# Side-chain replacements in a minibinder against a DUF4325 protein

Target, a DUF4325 domain-containing protein from Methanosarcinales: MKKCDTVDNEVVINIVEIIDDGICVTDGDGQKIYSVIENALSDGKKVIISFDGVIDLTSAFLNNAIGQLYGNFDEAYIRSKLSVINMDKNDRIILKMVVDRAKRFFDDPDHYIRVAKEVLGDDNGN

Starting minibinder, 83 residues: DDDDDDDEDSFWLNDDSDITEEDLAQQQLKEFKEFVKFLEDLFADMDDPESRRKLAKKIIKLYLEENAPPPAVLRIVAALLAQ

Predicted starting complex, target first:
């Protein structure tokens, strides 16, 4: 296999072009972005997500768009293939929080399932 | 292992670029305050104290466990709550 495959497997995803809005707050907006990223990563492409033109976003949007990826792809794969540009510091802080939580969940999902069962299966009412 | 640093201005969040633990703590506090406000608004609309308490307990436990669990976890919990 040739080492230099630098031209063919990169895509830039502009969030505002996909959702046609600088306000990125709904679950549907997050799912639209997730679908585009997931398809590109499944094809083995490097993905650059541009936040150019984004005025406002939420942790819920980022969790839907990016956090979910950790359920389909290894962390190392995501780290090697996915990057973001044009994100201000405040939004990068939110994204880091979202990503850190997603990594913890998918590192040991049985832990969180056990906790959820314990909380939900406890009918004694406190 | 790629020994190439062709990352154009891209940023990946597991690095400690200019984001500090204080930045993350302040963001988590902001989201906790918004969560408390959400609960207050939710409870203002509910008249049944027992249903309100059960819902609040479950939401608070989910929040405290992960602060905003991944959507897959929330979907599982929502399905369990619907039973």
């Amino acid at each position: 296999m040739k080492k230099c495959d630098t031209v063919d497997n990169e895509v830039v995803i502009n969030i505002v072009e996909i959702i046609d809005d600088g306000i990125c707050v709904t679950d549907g907006d997050g799912q639209k972005i997730y679908s585009v990223i997931e398809n590109a990563l499944s094809d083995g492409k490097k993905v650059i997500i541009s936040f150019d033109g984004v005025i406002d976003l939420t942790s819920a949007f980022l969790n839907n768009a990016i956090g979910q990826l950790y359920g389909n792809f290894d962390e190392a794969y995501i780290r090697s293939k996915l990057s973001v540009i044009n994100m201000d510091k405040n939004d990068r802080i939110i994204l880091k929080m979202v990503v850190d939580r997603a990594k913890r969940f998918f590192d040991d999902p049985d832990h969180y399932i056990r906790v959820a069962k314990e909380v939900l299966g406890d009918d004694n009412g406190n | 292992d790629d020994d190439d640093d062709d990352d154009e201005d891209s940023f990946w969040l597991n690095d400690d670029s200019d984001i500090t633990e204080e930045d993350l703590a302040q963001q988590q506090l902001k989201e906790f305050k918004e969560f408390v406000k959400f609960l207050e608004d939710l409870f203002a609309d509910m008249d049944d104290p027992e249903s309100r308490r059960k819902l609040a307990k479950k939401i608070i436990k989910l929040y405290l466990e992960e602060n905003a669990p991944p959507p897959a976890v929330l979907r599982i919990v929502a399905a369990l709550l619907a039973q």

The site is largely helical. At the start, the binder's N-terminal loop and first helix lie along the target's K89–R101 stretch, where hydrophobic I93, L95 and M97 sit among lysines and arginines. Binder W12 reaches target I78–S83, and binder L81 touches target L120.

Every structure and outcome here is a prediction, with no measured affinity behind it. Each step modifies the parent sequence, the best design up to that point.

## 1. N67D

With N67D, computed binding stays about the same. In the loop after the binder's second helix, N67 lies against target R101 and hydrogen-bonds to it through the backbone. The pose shifts, leaving the aspartate only grazing target R104, while binder E66 gains target H111 and V115. These changes may cancel, and the parent stays.

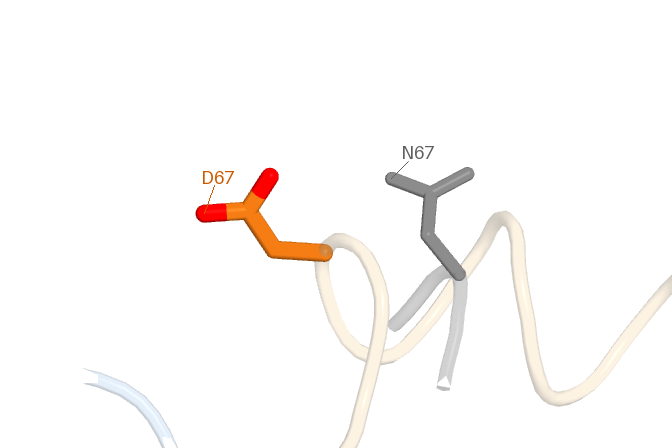
N67D with the old binder overlaid on the new pose, in the close-up colours of gray for old side chains, orange for new and blue for target residues, none of which is near enough to draw here. Each close-up shows one of several predicted models, with close polar atoms joined by dashes; the text goes by what most predictions agree on, which may be fewer bonds.

## 2. D18W

Predicted affinity decreases with D18W. Binder loop residue D18 forms a salt bridge with target R92 and a backbone hydrogen bond to K89. The variant has no reliable pose, plausibly because a bulky, neutral ring cannot replace that charge pairing.

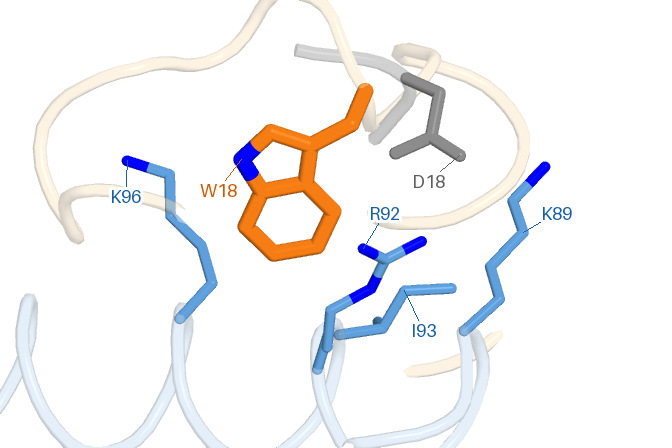
D18W with target K89, R92, I93 and K96.

## 3. D23E, R53H and E66Q

Together, D23E, R53H and E66Q leave computed binding essentially level. The longer acid at 23, in the first helix, keeps the salt bridge to target K89 and the contact with I93. Second-helix positions 53 and 66 are marginal before and after, although the pose moves. The parent is retained.

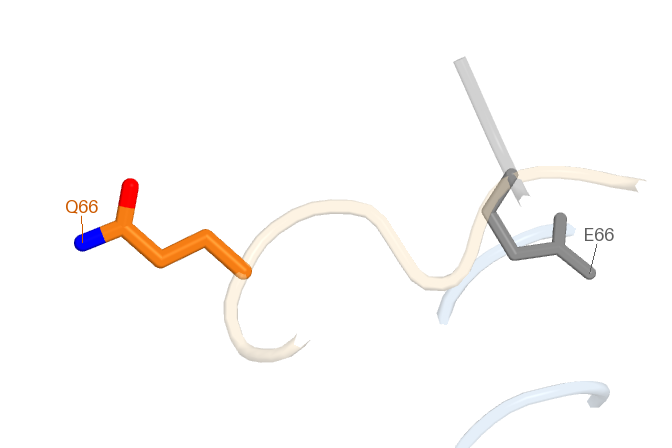
E66Q with the old binder overlaid on the new pose and no target residue within drawing range.

## 4. R53A, E65A and L80A

The replacements R53A, E65A and L80A make little difference to predicted affinity. None of these helical side chains holds the target firmly in this parent, which may explain the tolerance. In a shifted pose, binder L62 gains target V115 while binder L24 loses M97. The alanines are not kept.

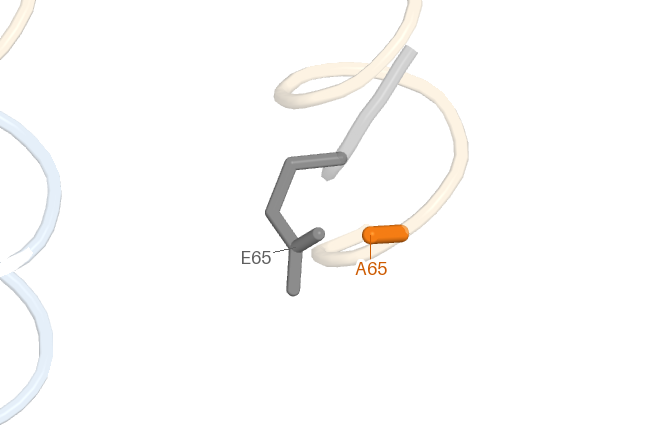
E65A with the old binder overlaid on the new pose and no target residue close enough to show.

## 5. P69S and P71N

Computed binding goes up with P69S and P71N. Neither proline, in the loop and at the start of the third helix, has a lasting target contact. S69 now brushes target N63 and R101, and N71 brushes D27 and A60. The pose shifts, bringing binder K58 onto target V119 and L62 onto V115. Freeing the backbone may permit this seating, though neither replacement is isolated. Both enter the parent sequence.

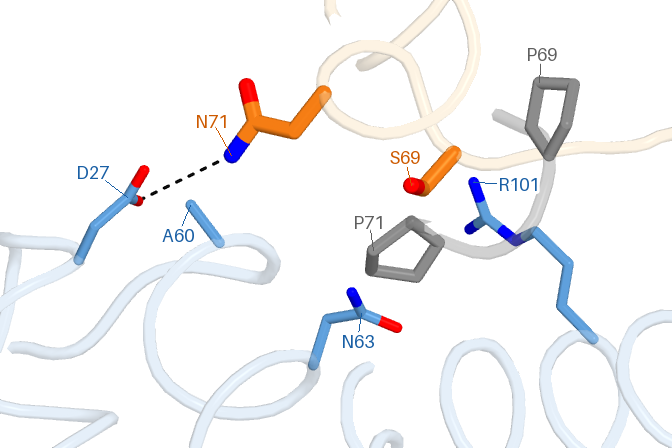
P69S and P71N with target D27, A60, N63 and R101, the old binder overlaid on the new pose.

## 6. Q27A, E31Q and R75A

For Q27A, E31Q and R75A combined, predicted affinity decreases. In the parent's first helix, Q27 rests on target I93, I94 and M97, and E31 bonds to S59 and pairs with R101. Binder R75 only skims target N64. The variant's placement is uncertain; neutralizing E31 is a plausible cause, but the effects cannot be separated.

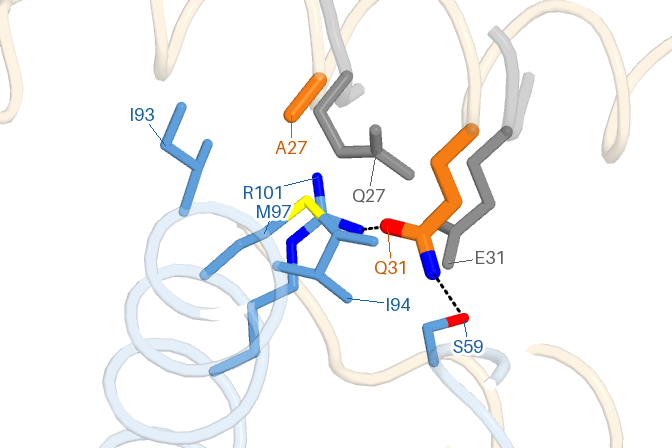
E31Q and Q27A with target S59, I93, I94, M97 and R101.

## 7. L13G, E31Q and L62I

Computed binding goes down with L13G, E31Q and L62I, and no dependable pose emerges. Glycine removes the loop side chain covering target L95 and V99, and isoleucine reshapes the one against V115 and A116. E31Q again removes the charge facing target R101, a shared suspect with step 6.

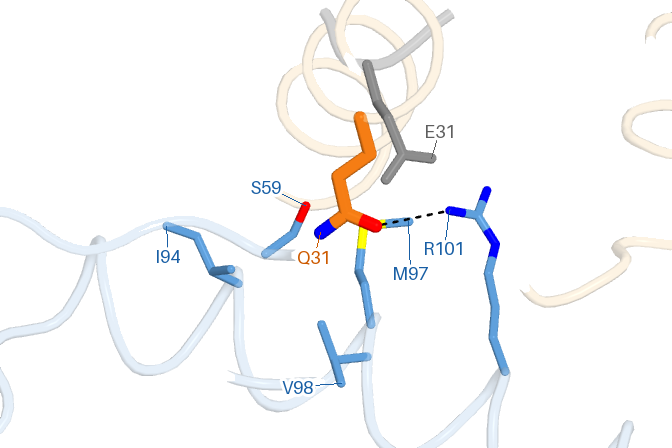
E31Q with target S59, I94, M97, V98 and R101.

## 8. I19K

I19K produces a large decrease in predicted affinity. Binder loop residue I19 nestles against target I93 and the side chains of R92 and K96. Lysine would put a positive charge between basic neighbours and give up branched hydrophobic packing, which may be why the complex cannot be modelled with confidence.

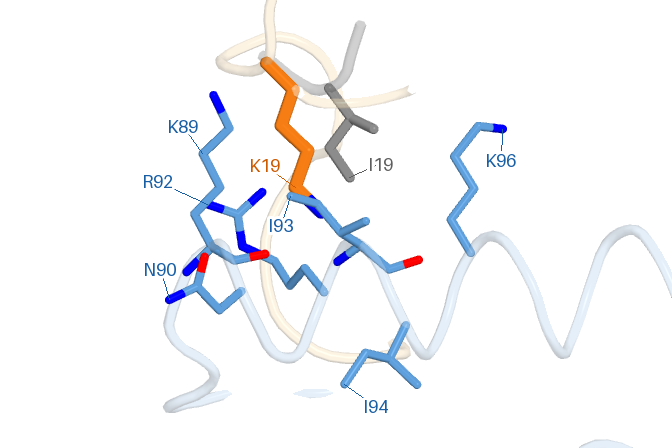
I19K overlaid on the parent's pose, with target K89, N90, R92, I93, I94 and K96.

## 9. D18E

Predicted affinity barely moves with D18E. Glutamate preserves both the salt bridge to target R92 and the backbone bond to K89, and binder N67 gains hydrogen bonds to R101. Read with step 2, this suggests that charge matters more here than exact length. The parent keeps D18.

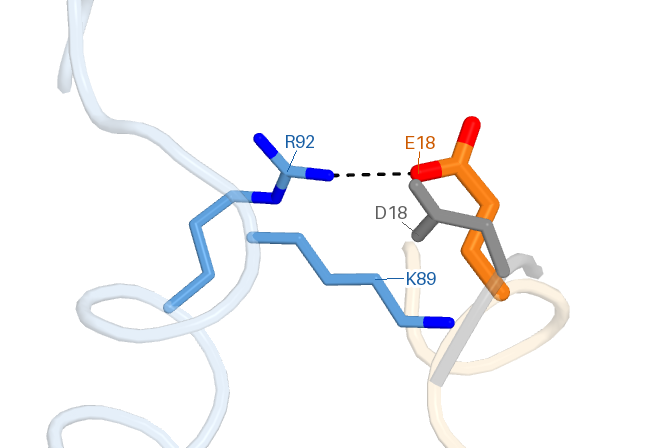
D18E with target K89 and R92.

## 10. K58R, A68S and L80N

With K58R, A68S and L80N, computed binding goes down. All three positions now touch the target's C-terminal helix: K58 at V119 and L120, A68 at Y112, and L80 at A116, K117 and L120. Added polarity may suit this mostly hydrophobic face poorly, but without a trustworthy pose no single replacement can be blamed.

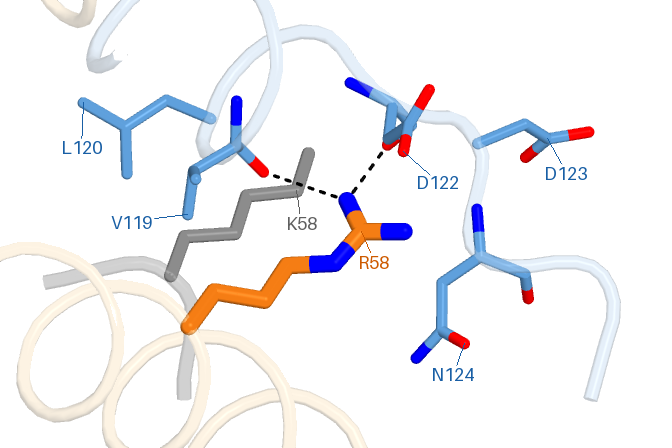
K58R with target V119, L120, D122, D123 and N124.

## 11. D23E, E31H and L80I

Predicted affinity decreases sharply for D23E, E31H and L80I, leaving the binding mode unresolved. D23E kept its bridge to target K89 in step 3, so the other two are likelier causes. Histidine removes the acid opposite target R101, and β-branched isoleucine may fit A116 and L120 less well than leucine.

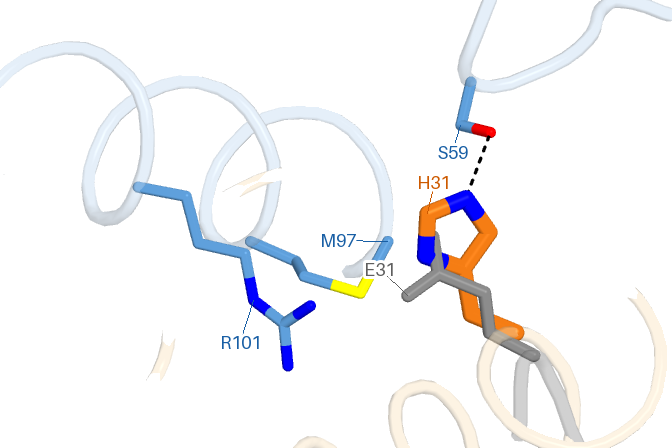
E31H with target S59, M97 and R101.

## 12. A68W

A68W leaves computed binding roughly unchanged. The tryptophan keeps this loop position's contact with target Y112 and extends to A116, but binder E66 loses its contact with Y112. The large ring may displace as much as it adds, and the parent stays.

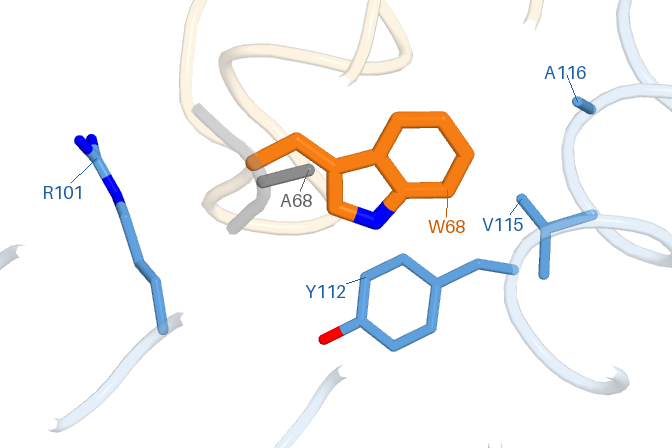
A68W with target R101, Y112, V115 and A116.

## 13. F11Y and E66A

Pairing F11Y with E66A has little effect on predicted affinity. Loop position 11 trades contact with target S83 for a faint touch on R79. Alanine at 66 still meets target Y112 but gives up V115 and the hydrogen bond to H111, so those contacts appear dispensable here. Neither replacement is adopted.

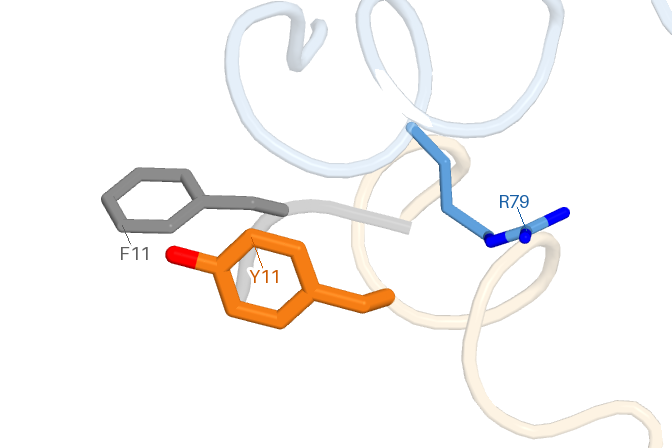
F11Y with target R79, the old binder overlaid on the new pose.

## 14. I19H

Computed binding goes down steeply with I19H, and the pose becomes unreliable. Histidine is mostly neutral, so repulsion alone is unlikely to explain both this result and step 8. The surface formed by target R92, I93 and K96 seems to need an aliphatic partner.

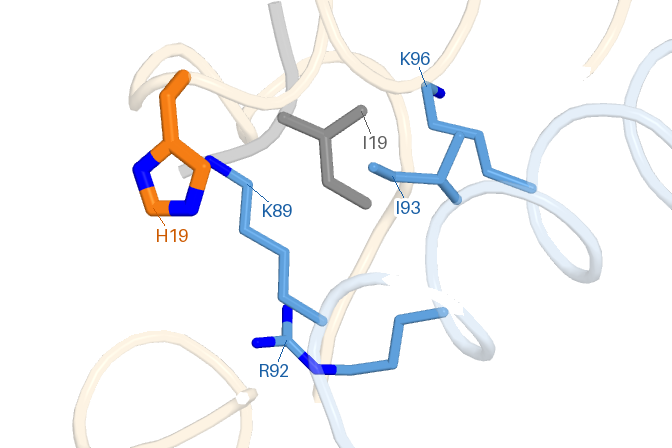
I19H overlaid on the parent's pose, with target K89, R92, I93 and K96.

## 15. A68L

Predicted affinity increases with A68L. Where alanine touches only target Y112, leucine contacts both F105 and Y112, and neighbouring binder N67 gains a hydrogen bond to R101. A medium, flexible hydrophobe appears to fit these aromatics better than tryptophan, which does not pick up F105. L68 joins the parent sequence.

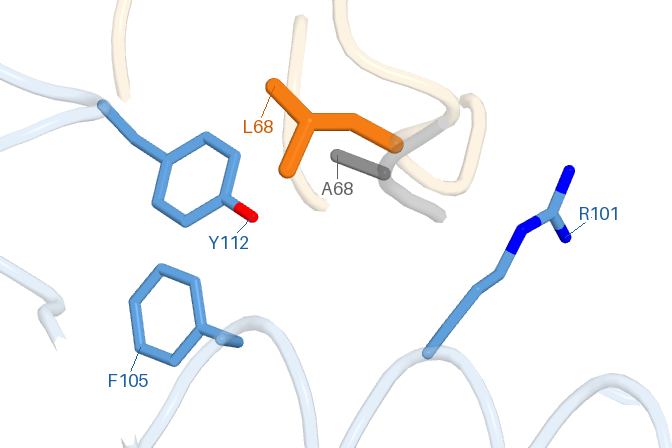
A68L with target R101, F105 and Y112.

## 16. Q27A, Q28R and N67D

Computed binding goes up with Q27A, Q28R and N67D. A27 gives up target I93 and I94 but stays on M97, as does R28. D67 exchanges hydrogen bonds to target R101 for a salt bridge with R104, and binder N71 gains a hydrogen bond to N64. An acid suits this basic patch, yet N67D alone made little difference on the earlier parent, so the credit stays with the group. All three are carried forward.

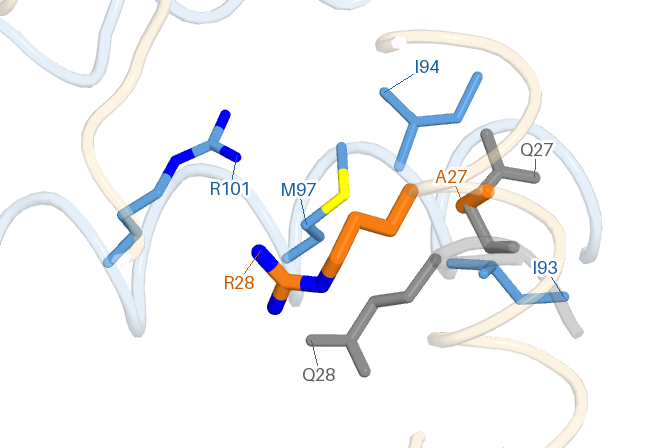
Q27A and Q28R with target I93, I94, M97 and R101.

## 17. A72T

A72T increases predicted affinity. Near the start of the third helix, alanine hardly reaches target F105. Threonine lies against that ring and hydrogen-bonds to target N63, its methyl and hydroxyl apparently matching this mixed surface. Binder D67 also gains a salt bridge to R101, though the N-terminal loop sheds some contacts. This variant becomes the parent.

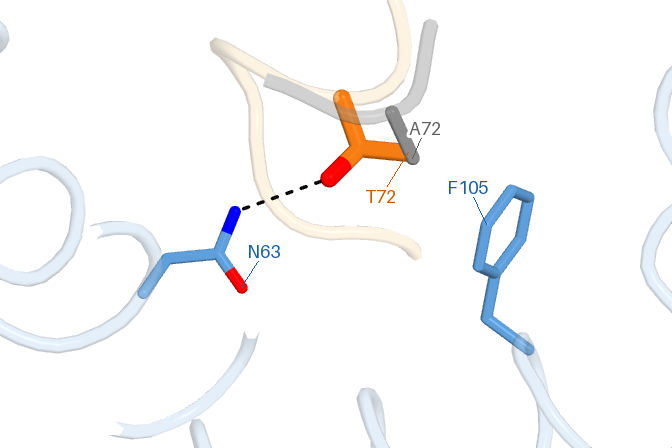
A72T with target N63 and F105.

## 18. E31R

With E31R, computed binding goes down by a large margin and no credible pose remains. The charge reversal replaces the acid that bonds to target S59 and R101, probably turning attraction to R101 into repulsion. This single replacement supports the suspicion about E31 in steps 6, 7 and 11.

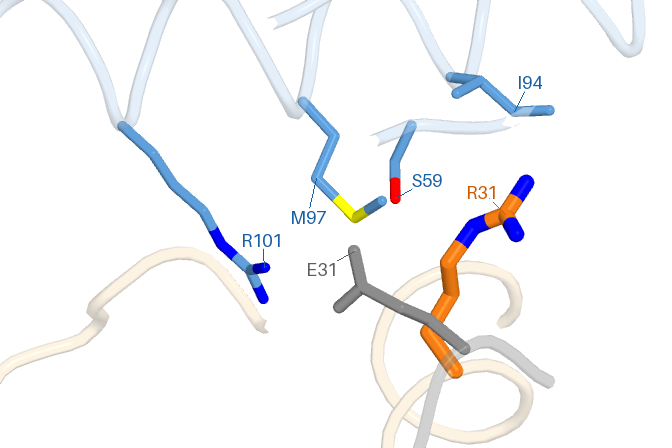
E31R with target S59, I94, M97 and R101.

## 19. Y63R

Predicted affinity decreases with Y63R. The tyrosine, in the binder's second helix, makes only glancing contact with target R101, and arginine brings a like charge close to it. Repulsion may explain why binder K61 loses target V119 and E66 loses its backbone bond to R104. The parent stands.

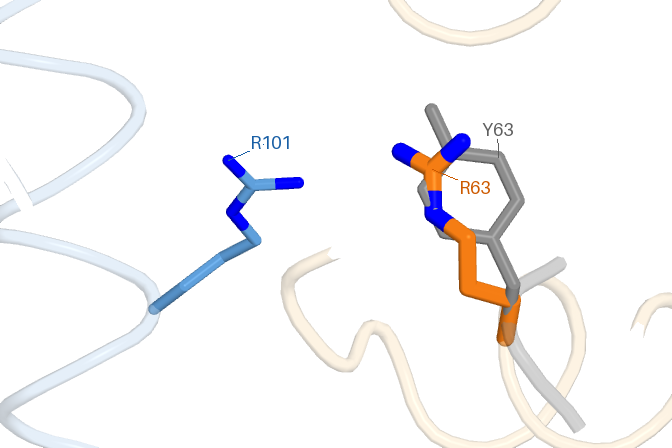
Y63R with target R101.

## The resulting design

The best design comes from step 17 and carries Q27A, Q28R, N67D, A68L, P69S, P71N and A72T. Its predicted binding is far better than that of the start, and its interface is modelled confidently.

Final sequence: DDDDDDDEDSFWLNDDSDITEEDLAQARLKEFKEFVKFLEDLFADMDDPESRRKLAKKIIKLYLEEDLSPNTVLRIVAALLAQ

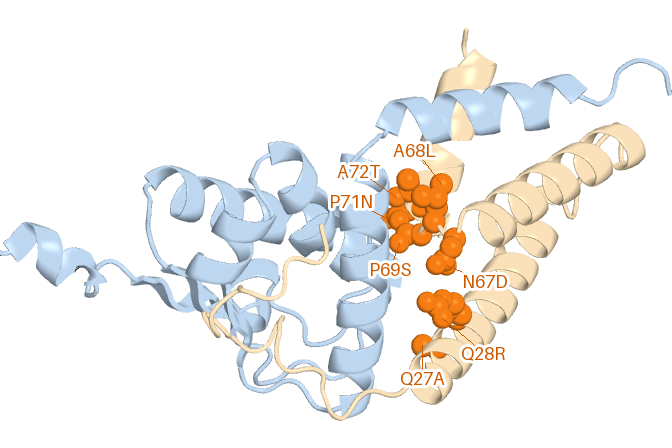
The whole final complex, with the target pale blue, the binder pale orange and side chains that differ from the start as orange spheres.

## What the predictions favor

The predictions favor acids facing the target's basic residues: binder E31 at R101, either aspartate or glutamate at 18 and 23 for R92 and K89, and, less certainly, D67 at R101 and R104.

Hydrophobic contacts need the right size and shape. The models favor binder I19 against target R92, I93 and K96, and leucine at 68 against F105 and Y112. Threonine at 72 serves both F105 and N63, and S69 and N71, favored as a pair over prolines, meet the polar surface around target N63. Binder L13, K58, L62 and L80 also cover hydrophobic patches, though they are tested only in combinations.

Avoid removing the acid at 31, placing tryptophan at 18, or putting lysine or histidine at 19. New positive charge near target R101 is disfavored at 31 and 63, and is accommodated at 28 only as part of a combined change.